Client: The target is the bacterial enzyme S-ribosylhomocysteine lyase, with this sequence: MEKIASFQVNHKKLNRGIYVSRFDEINGNYITTFDVRMKLPNREPVINIAELHTIEHLGATFLRNHPTKKDDIIYFGPMGCRTGFYLILKGKLESKDIVELMKEMFNFIK

The starting design is a 64-residue minibinder: NVLRRFFSDEDDQQALAYLAENGLAKAERALRSSDGDDDARKAARFLKSPKFQRFKDFLDSHNF

What is the site like?

Consultant: It lies mostly on the target's strands, where Ile26, Ile74, Tyr75 and Tyr86 offer packing surfaces alongside the charged Arg22 and Arg37. A target helix adds Arg64. All structures here, and all judgments of whether binding rises, falls or holds, are computed rather than measured. Each trial makes replacements in the parent sequence, the best binder so far, and is compared with it.

Client: Which way does lysine 56 to proline shift affinity?

Consultant: Sharply downward, by prediction. Binder Lys56, in the fifth helix, lies against target Tyr75 and hydrogen bonds to it. With proline, no reliable bound arrangement emerges. Proline cannot supply that bond and probably distorts the helix too.

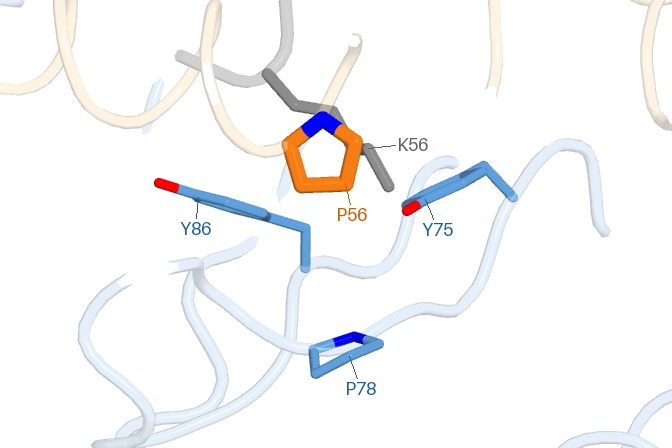
Lysine 56 (gray) to proline (orange), with target Tyr75, Pro78 and Tyr86 in blue. Here and below, any dashes link polar atoms that lie close in one sampled model; the text goes by what most predictions agree on, which may be fewer bonds.

Client: Does alanine 17 to valine reduce the binder's hold?

Consultant: No, the predicted hold is firmer, and Val17 enters the parent sequence. In the second helix, alanine only grazes target Ile26 and Asn27, whereas valine rests against both. The added nonpolar surface seems to outweigh lost packing between binder Leu24 and target Ile74.

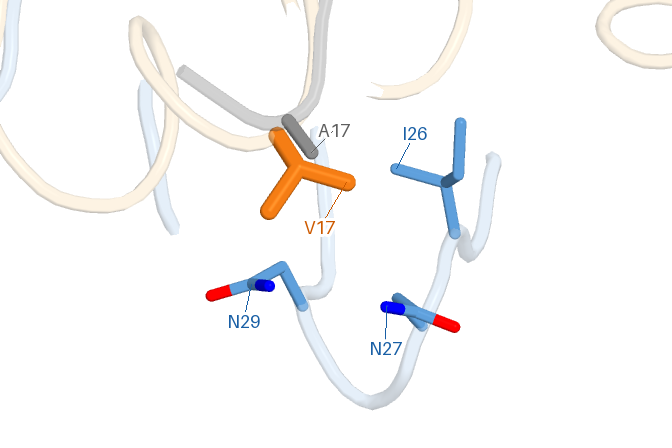
Alanine 17 to valine, with target Ile26, Asn27 and Asn29.

Client: Is binding better after leucine 19 to methionine with alanine 25 to glycine?

Consultant: No, it is predicted to be worse. Methionine still meets target Ile74, but glycine, in the third helix, gives up alanine's contact with target Arg64 and may loosen that helix. Binder Leu47 and Phe55 also lose their packing. Neither replacement can be blamed alone.

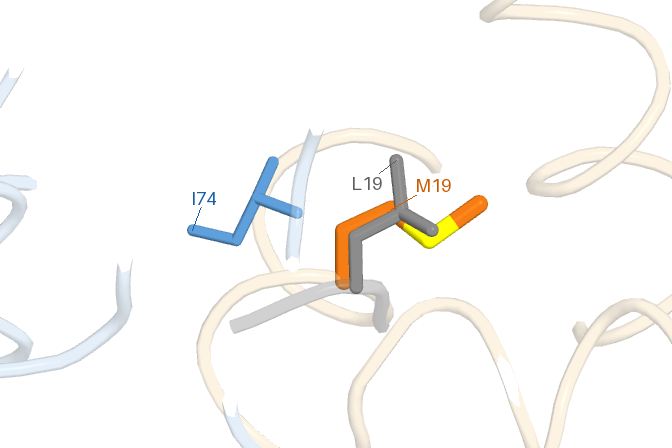
Leucine 19 to methionine, with target Ile74.

Client: What would you anticipate from leucine 19 to alanine?

Consultant: A large decline in predicted binding. Binder Leu19 reaches from the second helix to target Ile74, and with alanine the complex is uncertain. A methyl group is probably too short for that hydrophobic contact.

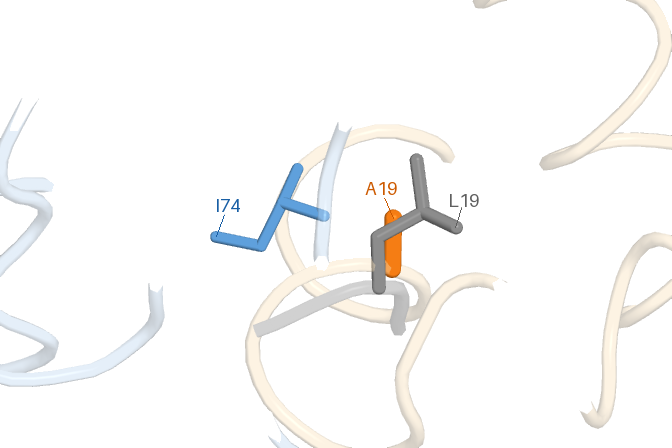
Leucine 19 to alanine, with target Ile74.

Client: Predict the direction for phenylalanine 58 to leucine with leucine 59 to phenylalanine.

Consultant: Downward; computed affinity drops steeply. In the binder's fifth helix, Phe58 brushes target Arg22, while Leu59 nestles among target Arg22, Thr33 and Tyr86. The swap leaves no dependable placement. A ring at 59 may crowd that space, though the two effects are not separated.

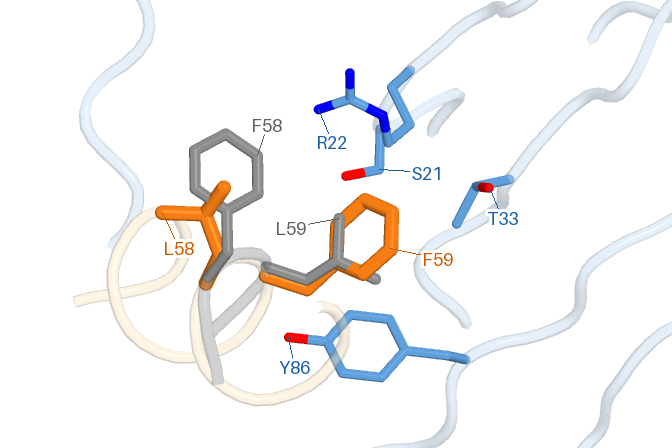
Phenylalanine 58 to leucine and leucine 59 to phenylalanine, with target Arg22, Thr33 and Tyr86.

Client: Does phenylalanine 46 to leucine weaken the hold?

Consultant: No, the modelled hold strengthens, and Leu46 is kept. Neither side chain at this fourth-helix position steadily touches the target. Binder Lys56 gains a hydrogen bond to the backbone of target Pro78, so the benefit may be indirect, through how the helices settle.

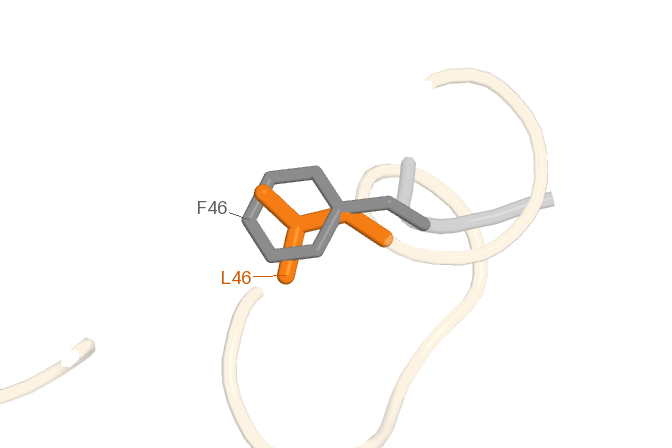
Phenylalanine 46 to leucine, with no target residue near enough to draw.

Client: Is binding better after asparagine 1 to methionine, or not?

Consultant: Not better; the prediction is worse. Binder Asn1 hydrogen bonds to the backbone of target Glu25. Methionine instead leans on target Asp24 and Glu25, and binder Leu59 loses target Thr33. A greasy side chain seems a poor trade beside these acidic residues.

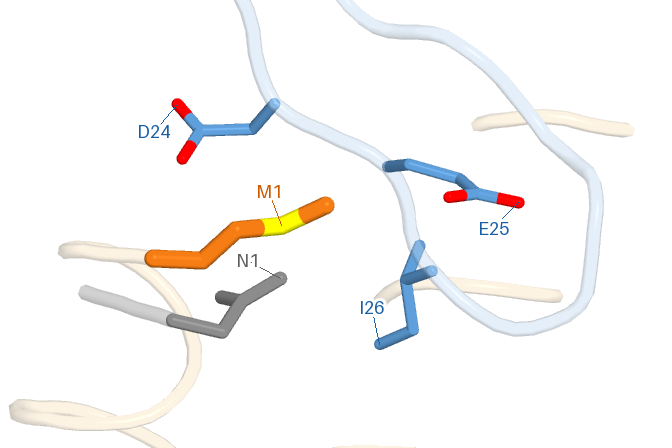
Asparagine 1 to methionine, with target Asp24, Glu25 and Ile26.

Client: If you tried asparagine 63 to histidine, what would you expect?

Consultant: Essentially no change in predicted binding. Asn63, in the binder's tail, hydrogen bonds to target Arg37 and Tyr86 and touches Met79. Histidine drops the Arg37 bond, keeps the rest and adds packing against Tyr86, while binder Ala25 loses target Arg64. These apparently cancel, and asparagine stays.

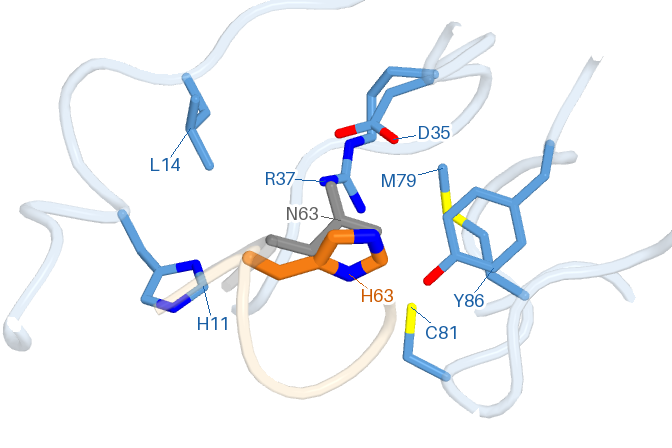
Asparagine 63 to histidine, with target Arg37, Met79 and Tyr86.

Client: Where does affinity go with leucine 16 to isoleucine, leucine 19 to tyrosine and leucine 47 to glutamate?

Consultant: Far downward in the prediction. These leucines cover target Ile26, Ile74 and Tyr75 respectively, and no credible complex remains without them. Altering shape, bulk and charge across the hydrophobic face together is probably too disruptive.

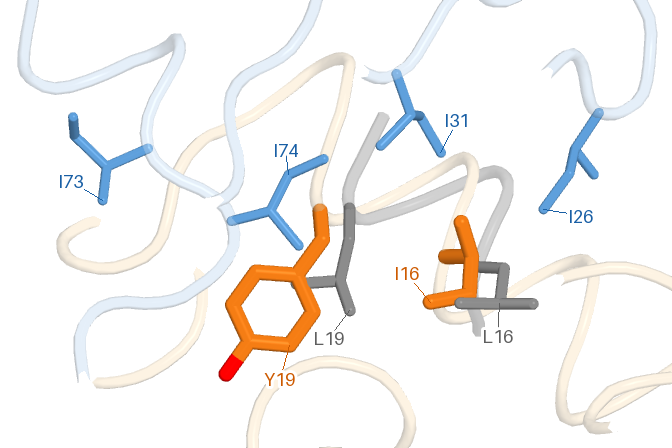
Leucine 16 to isoleucine and leucine 19 to tyrosine, with target Ile26, Ile31, Ile73 and Ile74.

Client: Does leucine 19 to phenylalanine reduce the hold?

Consultant: Yes, the expected hold is greatly reduced. Leucine fits against target Ile74, but with phenylalanine the binder has no trustworthy position. Since alanine also fares badly, size and shape seem to matter here as well as hydrophobicity.

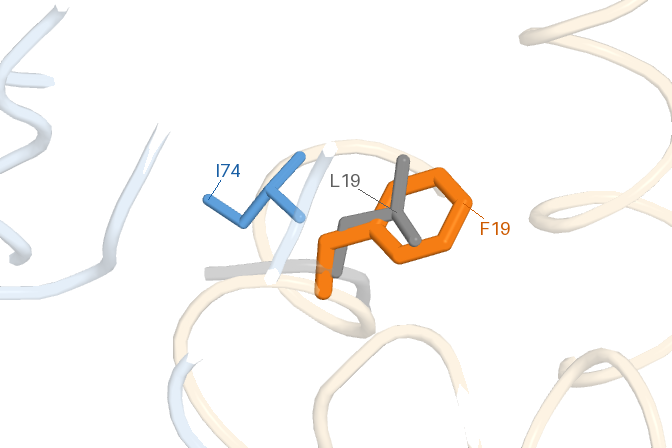
Leucine 19 to phenylalanine, with target Ile74.

Client: Is binding better after aspartate 9 to threonine with phenylalanine 52 to methionine?

Consultant: Better, yes, as modelled, and both are carried forward. Binder position 9, in a loop, has no lasting target contact either way. In the fifth helix, Met52 takes over phenylalanine's contact with target Tyr75, and binder Lys56 now also lies against target Tyr86. Flexible methionine may ease the fit, but either replacement could be responsible.

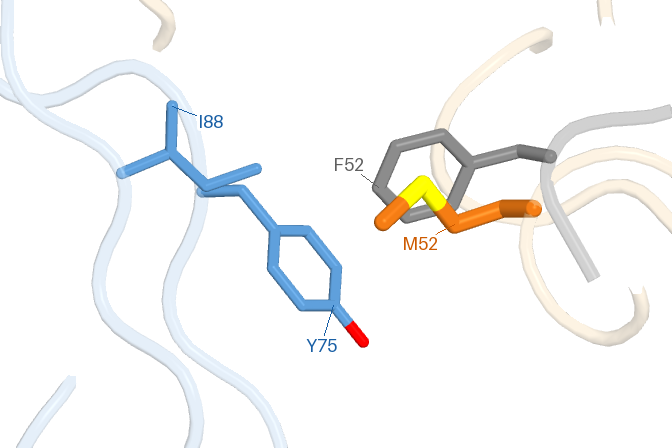
Phenylalanine 52 to methionine, with target Tyr75 and Ile88.

Client: What do you anticipate from serine 8 to asparagine, aspartate 37 to serine and lysine 56 to arginine?

Consultant: About the same predicted binding, so none is kept. Binder loop positions 8 and 37 stay free of steady target contact. Arginine retains target Tyr75 but loses Pro78 and Tyr86, and binder Phe55 slips from target Arg22. A hydrogen bond gained between binder Asn63 and target Arg37 may compensate.

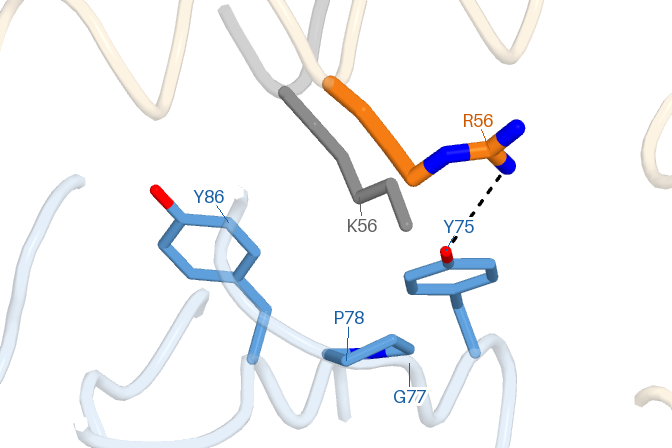
Lysine 56 to arginine, with target Tyr75, Pro78 and Tyr86.

Client: In which direction does lysine 56 to glutamine move affinity?

Consultant: Downward, by prediction. Glutamine preserves the hydrogen bonds to target Tyr75 and Pro78 and the contact with Tyr86, but not the packing against Tyr75. Binder Phe55 loses target Arg22, while the backbone of binder Glu21 gains a bond to target Lys90. Lysine's longer hydrocarbon stem or its charge may be what is missed.

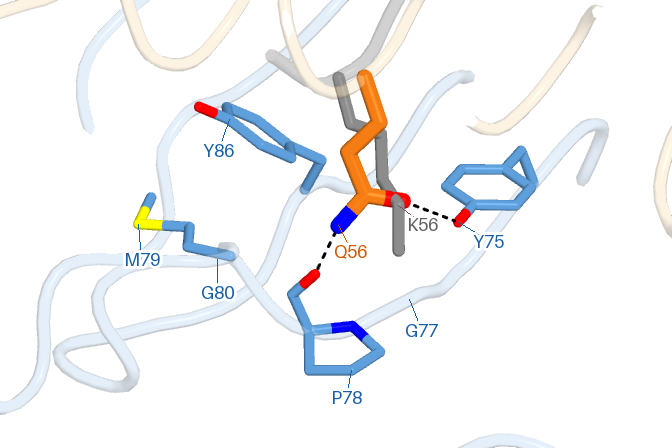
Lysine 56 to glutamine, with target Tyr75, Pro78 and Tyr86.

Client: Do alanine 20 to valine, aspartate 57 to arginine and asparagine 63 to histidine loosen the hold?

Consultant: No, the computed hold is firmer, and all three join the parent sequence. Binder Val20 meets target Ile26 and Asn29, as alanine does, and position 57 still makes no steady contact. Binder Asn63 has no stable partner in this parent sequence, whereas histidine hydrogen bonds to target Arg37 and packs against it and Met79. Binder Val17, Phe55 and Asp60 each lose some packing. Histidine alone is neutral in the earlier trial, so the gain may depend on its companions or the changed background.

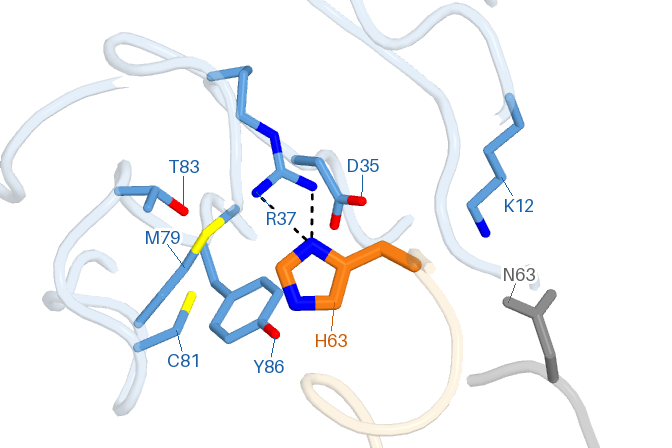
Asparagine 63 to histidine, with the old binder laid onto the new pose, beside target Arg37, Met79 and Tyr86.

Client: Is binding better with valine 2 to isoleucine, lysine 56 to arginine and serine 61 to glutamate?

Consultant: No, it is modelled as worse. Isoleucine only skims target Arg22, where valine packs. Binder Arg56 keeps target Tyr86 but loses Tyr75 and Pro78, and position 61 stays unengaged. Binder Leu47 also leaves target Tyr75, so losing that ring may outweigh packing gained elsewhere.

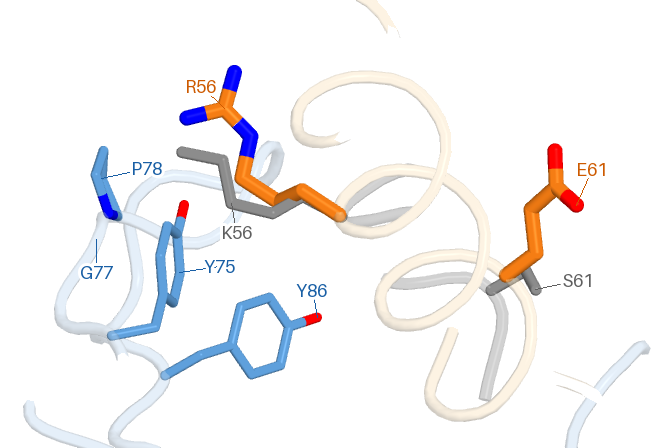
Lysine 56 to arginine and serine 61 to glutamate, with target Tyr75, Pro78 and Tyr86.

Client: What outcome would you expect from arginine 29 to glutamate?

Consultant: Essentially no change in computed binding, and the parent sequence stands. This third-helix position has no persistent target contact with either charge, which probably explains the tolerance.

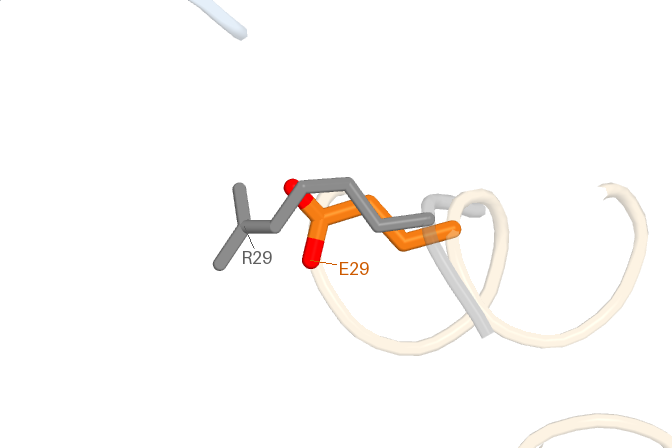
Arginine 29 to glutamate, with no target residue near enough to draw.

Client: Predict the shift for valine 2 to isoleucine, phenylalanine 55 to tyrosine and lysine 56 to arginine.

Consultant: Downward; affinity is expected to drop. Binder Ile2 maintains contact with target Arg22 here, and either ring at 55 only brushes the target. Binder Arg56 again loses target Tyr75 and Pro78, with binder Leu47 leaving Tyr75 and Leu59 leaving Arg22. Despite gains elsewhere, the recurring losses cast suspicion on arginine.

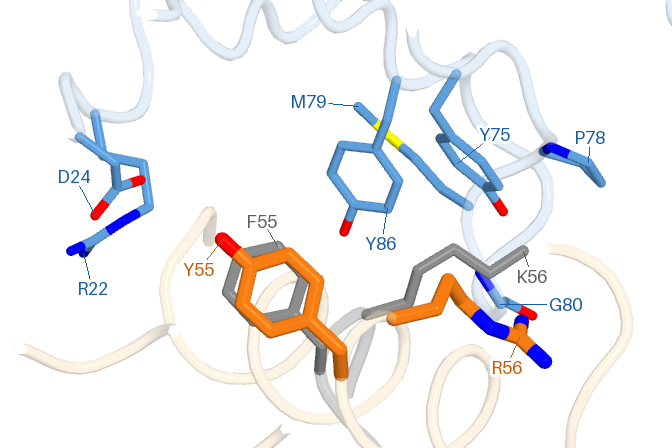
Phenylalanine 55 to tyrosine and lysine 56 to arginine, with target Arg22, Tyr75, Pro78 and Tyr86.

Client: Does lysine 56 to arginine alone reduce the hold?

Consultant: Yes, the predicted hold is reduced. Of lysine's target partners, Tyr75, Pro78 and Tyr86, only Tyr86 remains, and binder His63 shifts its packing from target Arg37 to Tyr86. Arginine's broader tip probably fits less well in this parent sequence. In the earlier neutral trial, with different residues elsewhere, it still holds Tyr75.

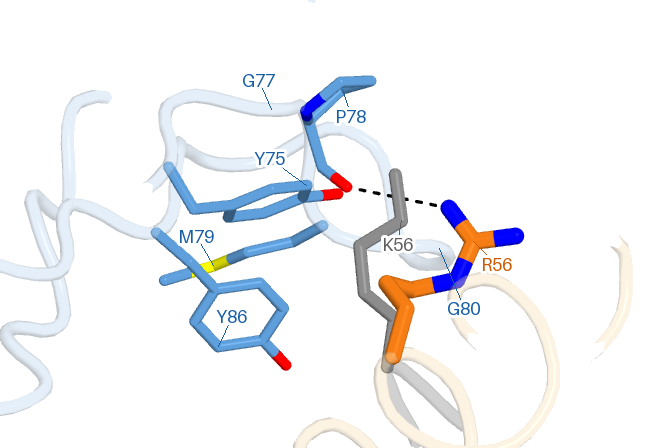
Lysine 56 to arginine, with target Tyr75, Pro78, Gly80 and Tyr86.

Client: Which design is best overall?

Consultant: The one carrying Thr9, Val17, Val20, Leu46, Met52, Arg57 and His63. It is predicted to bind far better than the start, with a confidently modelled interface: NVLRRFFSTEDDQQALVYLVENGLAKAERALRSSDGDDDARKAARLLKSPKMQRFKRFLDSHHF

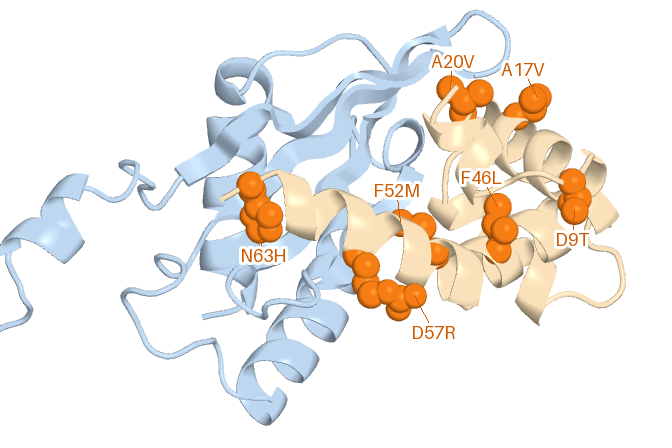
The final complex, with the target pale blue, the binder pale orange and side chains that differ from the start as orange spheres.

Client: What does this target want from a binder?

Consultant: The predictions favor aliphatic side chains of moderate size over the target's isoleucines: binder Leu3, Leu16 and Val20 on Ile26, and Leu19 and Leu24 on Ile74, with Val17 beside target Asn27. Binder Leu47 and Met52 cover target Tyr75, Val2 and Phe58 meet target Arg22, and Leu59 sits among target Arg22, Thr33 and Tyr86.

Among polar residues they favor lysine at binder position 56, linking target Tyr75, Tyr86 and the Pro78 backbone. The best design also pairs binder His63 with target Arg37. Binder Glu28 forms a salt bridge with target Arg64, Asp60 hydrogen bonds to target Gly80 and Tyr86, and the Leu24 backbone bonds to that of target Ile73, though no replacement tests those three.

The predictions disfavor proline, glutamine and, in the final background, arginine at binder position 56, as well as tiny or aromatic residues at 19 and methionine at 1. Glycine at 25, glutamate at 47 and phenylalanine at 59 are suspect, but only on evidence from combined replacements.